Researcher: An arginine on one target helix meets both a glutamate and the backbone of our 65-residue minibinder. The target is an anti-sigma factor antagonist from Spirochaetia.

Its sequence is: MLDHKVRDGVLIVYLKGRLDVSIANEVEENLNDLIDNQGHKKVILNMQEVDYMSSSGFRACISTLRKLNSKEGALKISNIKPAVKRIFDVIELTSLFDICETEDEALKSF

The starting binder is: SIEKEIEARLWRESDELIDQIFDVMAKQEKIPKGSEEDKRLERKKKRLIRMLKGVIKKLLAMPVQ

Predicted structure:
Amino acid sequence: MLDHKVRDGVLIVYLKGRLDVSIANEVEENLNDLIDNQGHKKVILNMQEVDYMSSSGFRACISTLRKLNSKEGALKISNIKPAVKRIFDVIELTSLFDICETEDEALKSF
Amino acid sequence: SIEKEIEARLWRESDELIDQIFDVMAKQEKIPKGSEEDKRLERKKKRLIRMLKGVIKKLLAMPVQ
């Protein structure tokens, strides 16, 4: 089960560690439940404690964006460490996601 | 179903493209910036990124099941 809370109608999910294949799959499954079955439409992925992302980690983010878009919701990503942010920049996915520097900034921008 | 198989293939292709981009980045870190091999890898990386954007565009356009 993912560490999460709700603030002002926004689901905030705290991702941690290395998002390898098995962890990324678990993250995706739990996010699907929170969105599909619990009805969350405004989601922040707080990545302050994420040290590494595999291709599966990026897939989990893209899959979640796709799902929220289909429900007229929104996804924001916050607190990305510099090393992970460089990867987003290099693969040119930064413009695909709404990236905020802090969780509070992401909350205010809904 | 055919739609689910197409979607699965696109997700697999996305994963593979990202992995290839990471491989190019790792190779670039081991060679001089601006060398002929670095320039060749840079062109390959740009092609892979273009392909990845195409795959993601297709995924985002497909209905969510």

Modeller: That arginine is the target's R66. Every structure and effect we discuss is computed, and none rests on measurement. The binder lays two helices across a site that includes the target's hydrophobic F58, I62, I91 and L93 and its charged R59 and E92.

Researcher: What does S14L do to the binder's affinity?

Modeller: It raises predicted affinity. In the binder's first helix, S14 has no steady partner, whereas leucine rests against the target's R59 and I62. It probably fills space beside the isoleucine and the arginine's hydrocarbon stem. Elsewhere, binder I56 gains target L96, while binder I21 slips from target I91. This variant becomes the working design.

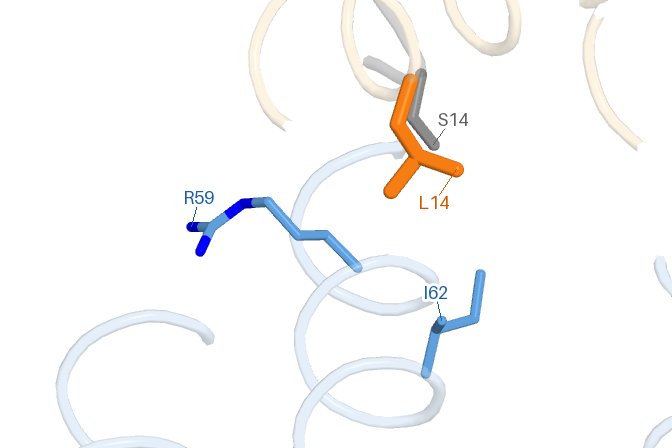
S14L beside the target's R59 and I62, with the old side chain gray, the new one orange and target residues blue. These views use one predicted model apiece and draw its polar contacts as dashes; some don't hold up in repeat predictions, and the text doesn't count them.

Researcher: Is the variant with D15F and I21R expected to keep, gain or lose binding?

Modeller: It is expected to lose a great deal. In the first helix, F15 trades a salt bridge with target R59 for contact with target S55, S56 and R59. Binder R21, replacing an isoleucine that grazes target I91, leans on V90 and I91 and hydrogen-bonds to V90's backbone. Meanwhile, binder L14 loses its contacts and D19 its hydrogen bond to target S55. The bulkier residues may displace their neighbours, but neither edit can be blamed alone.

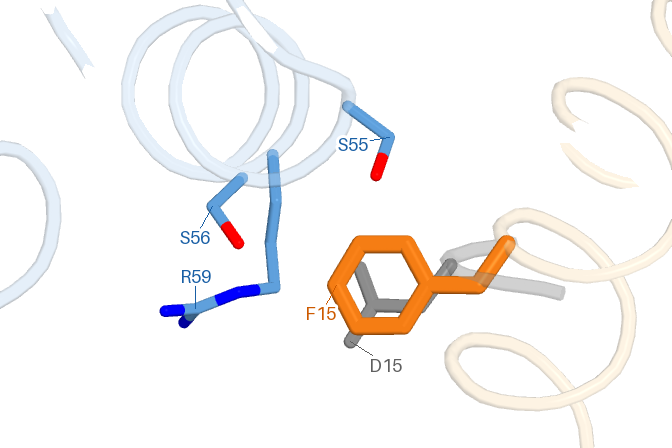
D15F with the target's S55, S56 and R59.

Researcher: Is binding lower or higher after F22R and L59M?

Modeller: Much lower, as modelled. The binder's F22 nestles against target S54, F58 and I87; arginine gives that up for a hydrogen bond to the backbone of target M53. Binder D15 also loses its salt bridge, though E29 gains one with target R86. In the second helix, M59 retains leucine's backbone bond to target R66, so I suspect the lost aromatic packing, without proof.

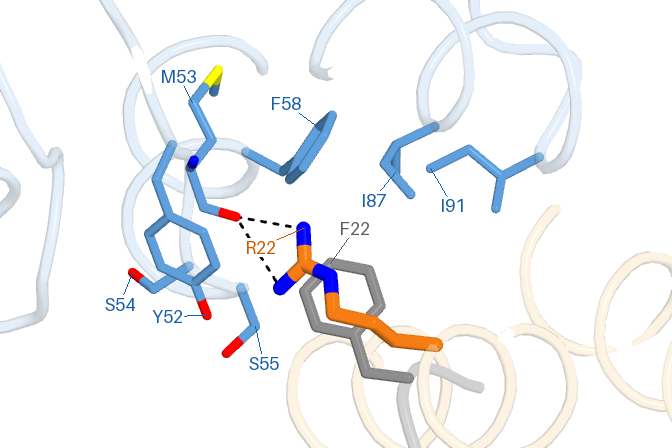
F22R among the target's M53, S54, F58, I87 and their neighbours.

Researcher: Does K45L weaken or strengthen the grip?

Modeller: It weakens the predicted grip. Lysine and leucine at this second-helix position both merely brush target V90, so the contacts don't explain the loss.

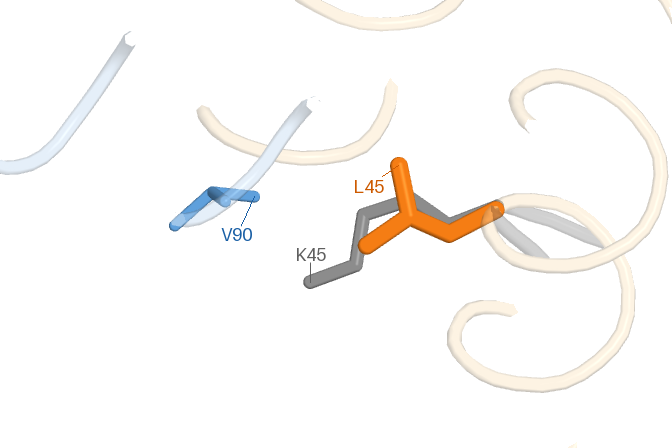
K45L near the target's V90.

Researcher: True or false: I49Y would boost affinity.

Modeller: False; computed affinity falls sharply. In the binder's second helix, I49 sits against target I91 and E92. Tyrosine shifts to target V90 and I91, hydrogen-bonding to V90's backbone. The long ring probably fits less well than a compact branched chain, despite the added bond.

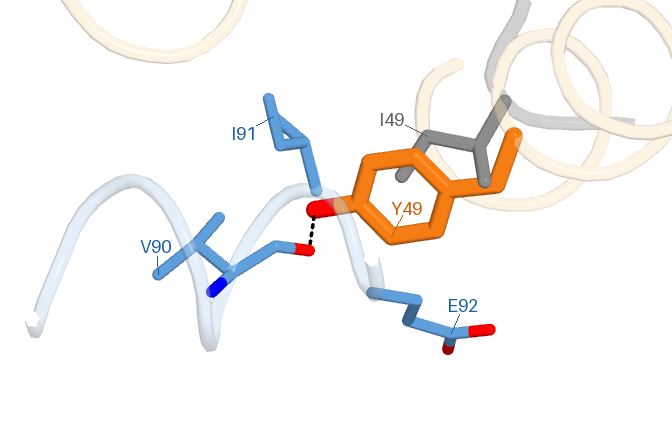
I49Y with the target's V90, I91 and E92.

Researcher: Tell me what E7Y does to affinity.

Modeller: It lowers predicted affinity greatly. Early in the first helix, E7 forms a salt bridge with target R66. Tyrosine lies against that arginine and hydrogen-bonds to it, but is neutral, which suggests that the negative charge matters here.

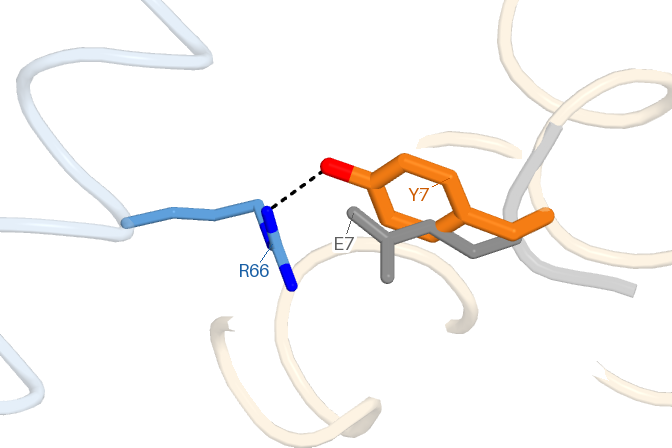
E7Y beside the target's R66.

Researcher: What do F22Y and K45Y do together?

Modeller: They lower modelled affinity. Binder Y22 keeps target S54 and I87 and bonds to the backbone of target M53, but loses F58. Binder Y45 turns a glancing contact with target V90 into packing and a hydrogen bond to its backbone. Either edit could be costly: F22R also loses target F58, and replacing binder K45 with leucine is unfavorable by itself.

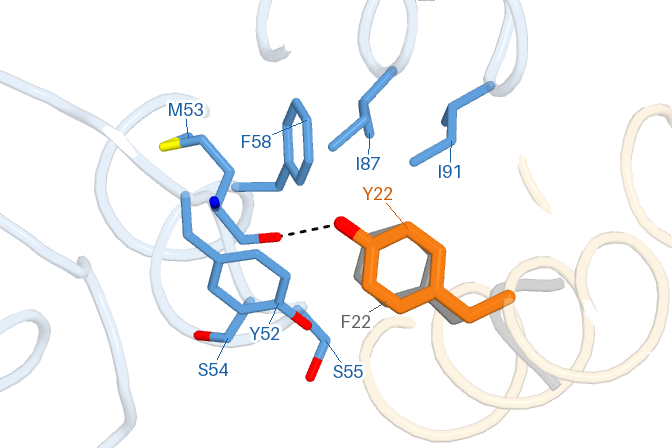
F22Y among the target's M53, S54, F58, I87 and their neighbours.

Researcher: Should the variant with E29K and L60F keep, gain or lose binding?

Modeller: It is predicted to gain. Near the end of the second helix, L60 touches only target R66, while phenylalanine also reaches I62 and L65. Binder position 29, in the first helix, has no steady contact before or after. Broader hydrophobic coverage is the likelier explanation, though the edits aren't separated. Both join S14L in the working design.

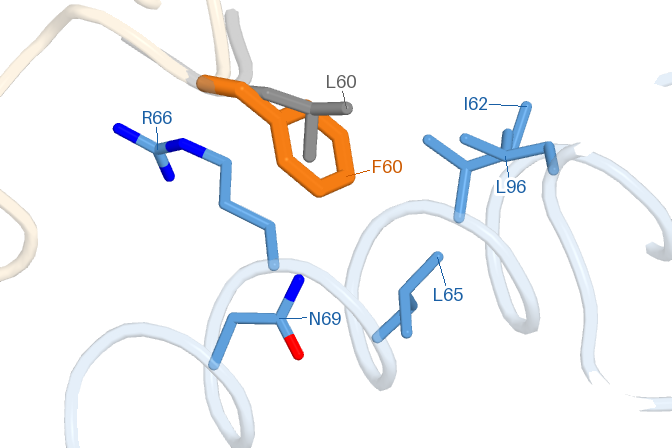
L60F with the target's I62, L65, R66, N69 and L96.

Researcher: Is binding lower or higher after D15V?

Modeller: Higher, by prediction. The salt bridge to target R59 gives way to valine resting on target S55 and R59. Binder I18 also gains target F58, and binder I56 gains target L93. The bridge thus seems dispensable, and a small nonpolar residue may fit where the earlier phenylalanine could have crowded its neighbours. The working design takes on D15V.

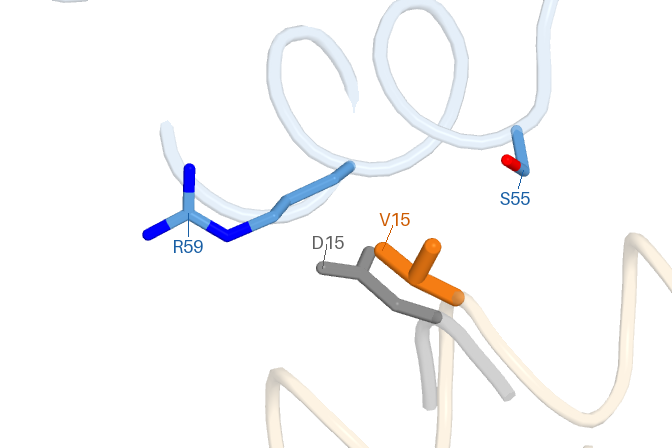
D15V beside the target's S55 and R59.

Researcher: Does K53M weaken or strengthen the grip?

Modeller: Neither; the modelled grip is essentially unchanged. This second-helix lysine exchanges a salt bridge with target E92 for methionine's contact with target L93. Binder L52 and I56 lose L93, and binder V15 loses target S55, so gains and losses may cancel. The working design keeps K53.

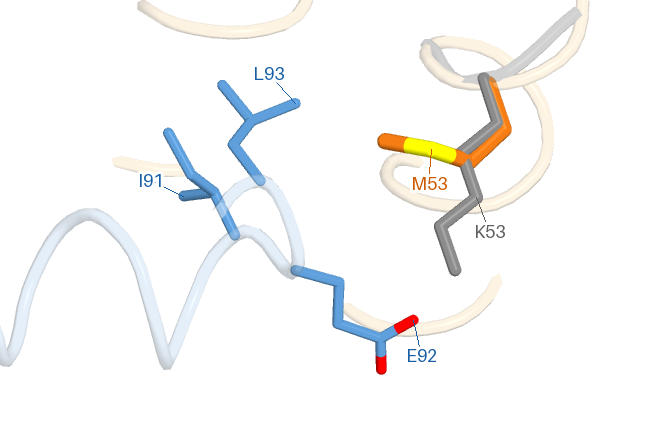
K53M with the target's I91, E92 and L93.

Researcher: True or false: K46I would boost affinity.

Modeller: False; predicted affinity stays level. Neither residue at this second-helix position steadily engages the target, which is probably why. The edit isn't carried forward.

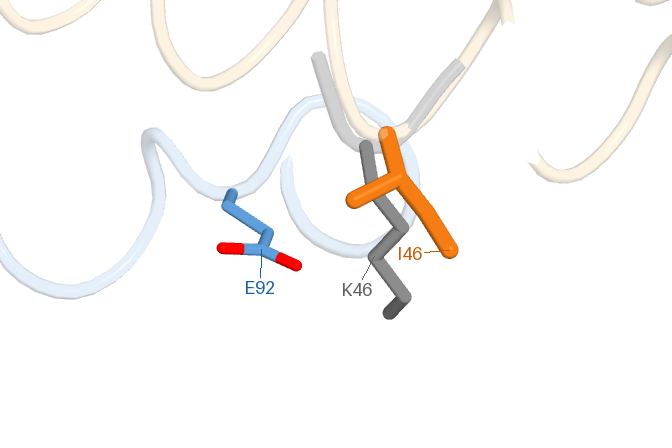
K46I with the target's E92.

Researcher: Tell me what L14R with I18V does to affinity.

Modeller: The pair lowers computed affinity steeply. Binder R14 hydrogen-bonds to the backbone of target S55, but loses target I62 and brings a positive charge close to target R59. A helical turn along, the shorter V18 keeps target S55 but loses F58, and binder V15 loses its contacts too. Repulsion and thinner packing plausibly both contribute.

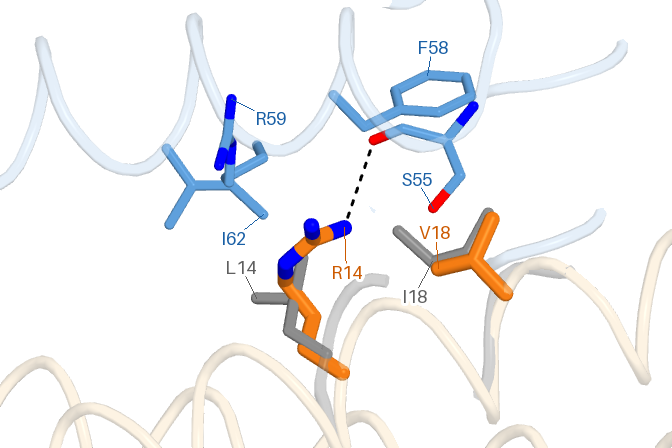
L14R and I18V with the target's S55, F58, R59 and I62.

Researcher: What does W11Y do to affinity?

Modeller: Nothing meaningful; predicted affinity holds steady. In the first helix, W11 spans target R59, I62, S63 and R66. Tyrosine keeps R59 and S63 and hydrogen-bonds to R66, while binder I56 picks up target I62, perhaps compensating for the smaller ring. W11 stays.

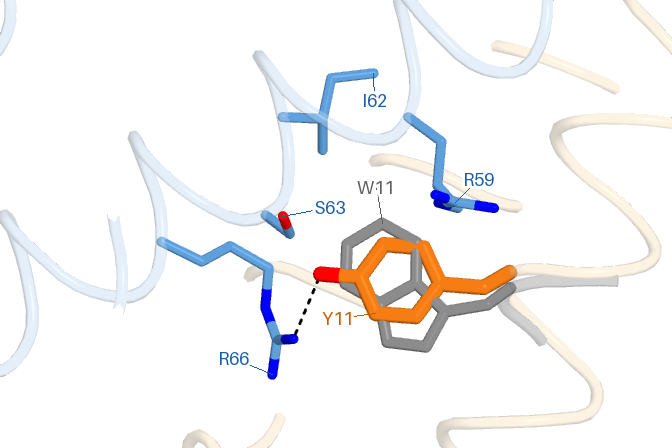
W11Y with the target's R59, I62, S63 and R66.

Researcher: Is the I18H variant expected to keep, gain or lose binding?

Modeller: It is expected to lose binding. Histidine retains isoleucine's contacts with target S55 and F58 and adds I87, but binder F22 comes away from target S54 and F58. The polar ring may suit this hydrophobic patch poorly and unsettle its neighbour.

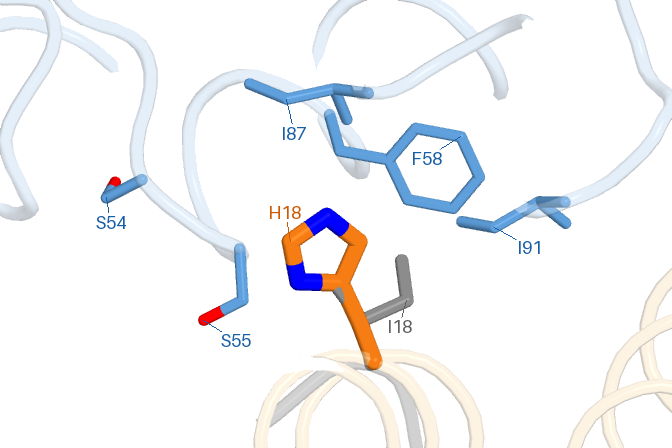
I18H among the target's S54, S55, F58, I87 and I91.

Researcher: Is binding lower or higher after P63E?

Modeller: Neither; it is predicted to be about the same. In the binder's tail loop, the backbone of P63 hydrogen-bonds to target R66, which glutamate only skims. That bond appears to contribute little, and the working design keeps proline.

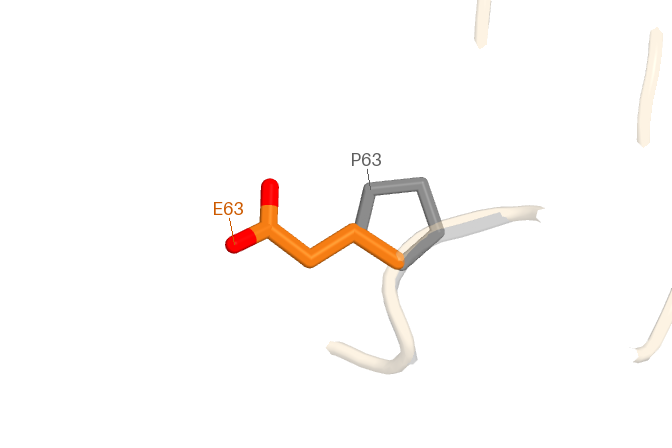
P63E, with no target residue close enough to be drawn.

Researcher: Does L14P weaken or strengthen the grip?

Modeller: It greatly weakens the predicted grip. Leucine's contacts with target R59 and I62 vanish, and proline makes no steady replacement. Lacking a backbone amide hydrogen, it probably disturbs the binder's first helix as well.

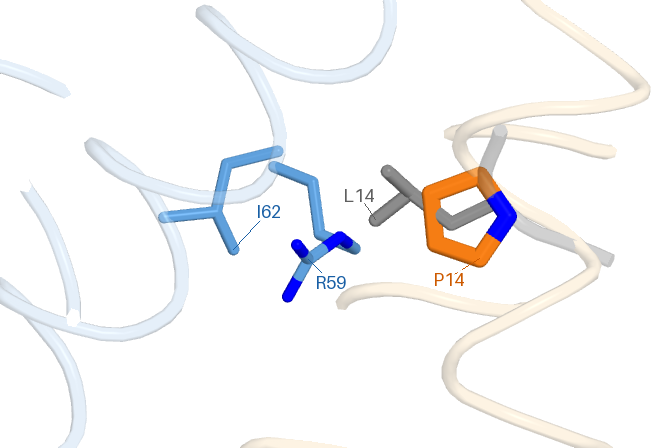
L14P with the target's R59 and I62.

Researcher: Which design is best overall?

Modeller: The one carrying S14L, D15V, E29K and L60F. It is predicted to bind far better than the start, and its interface is modelled with confidence.

Its sequence is: SIEKEIEARLWRELVELIDQIFDVMAKQKKIPKGSEEDKRLERKKKRLIRMLKGVIKKLFAMPVQ

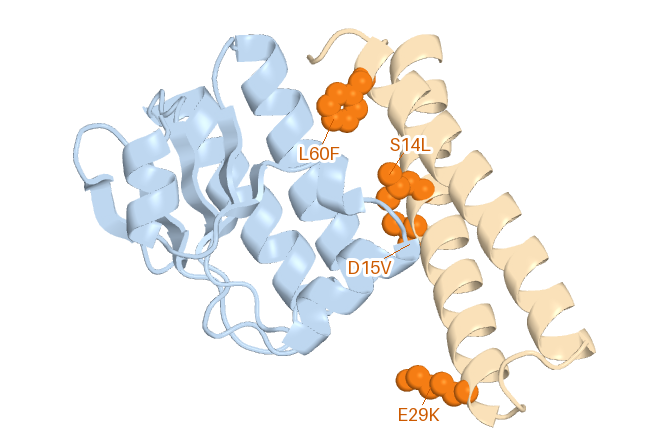
The final complex, with the target pale blue, the binder pale orange and side chains that differ from the start as orange spheres.

Researcher: What does this target want from a binder?

Modeller: The predictions favor a nonpolar face with well-matched side-chain sizes. On the binder's first helix, that means leucine at 14 and valine at 15 around target R59, with isoleucine at 18 and phenylalanine at 22 against target F58. On the second, they favor isoleucine at 49 and probably phenylalanine at 60. Binder position 7 prefers glutamate opposite target R66, and 45 prefers lysine, for unclear reasons. Binder position 11 accepts tryptophan or tyrosine, while 46, 53 and 63 tolerate the edits tried.

The predictions argue against proline at binder position 14, histidine at 18 and tyrosine at 7 or 49. Less certainly, since the edits come in pairs, they disfavor positive charge at 14, bulk at 15 and polar groups at 22. A new hydrogen bond to the target's backbone does not rescue any variant here that gives up existing hydrophobic packing.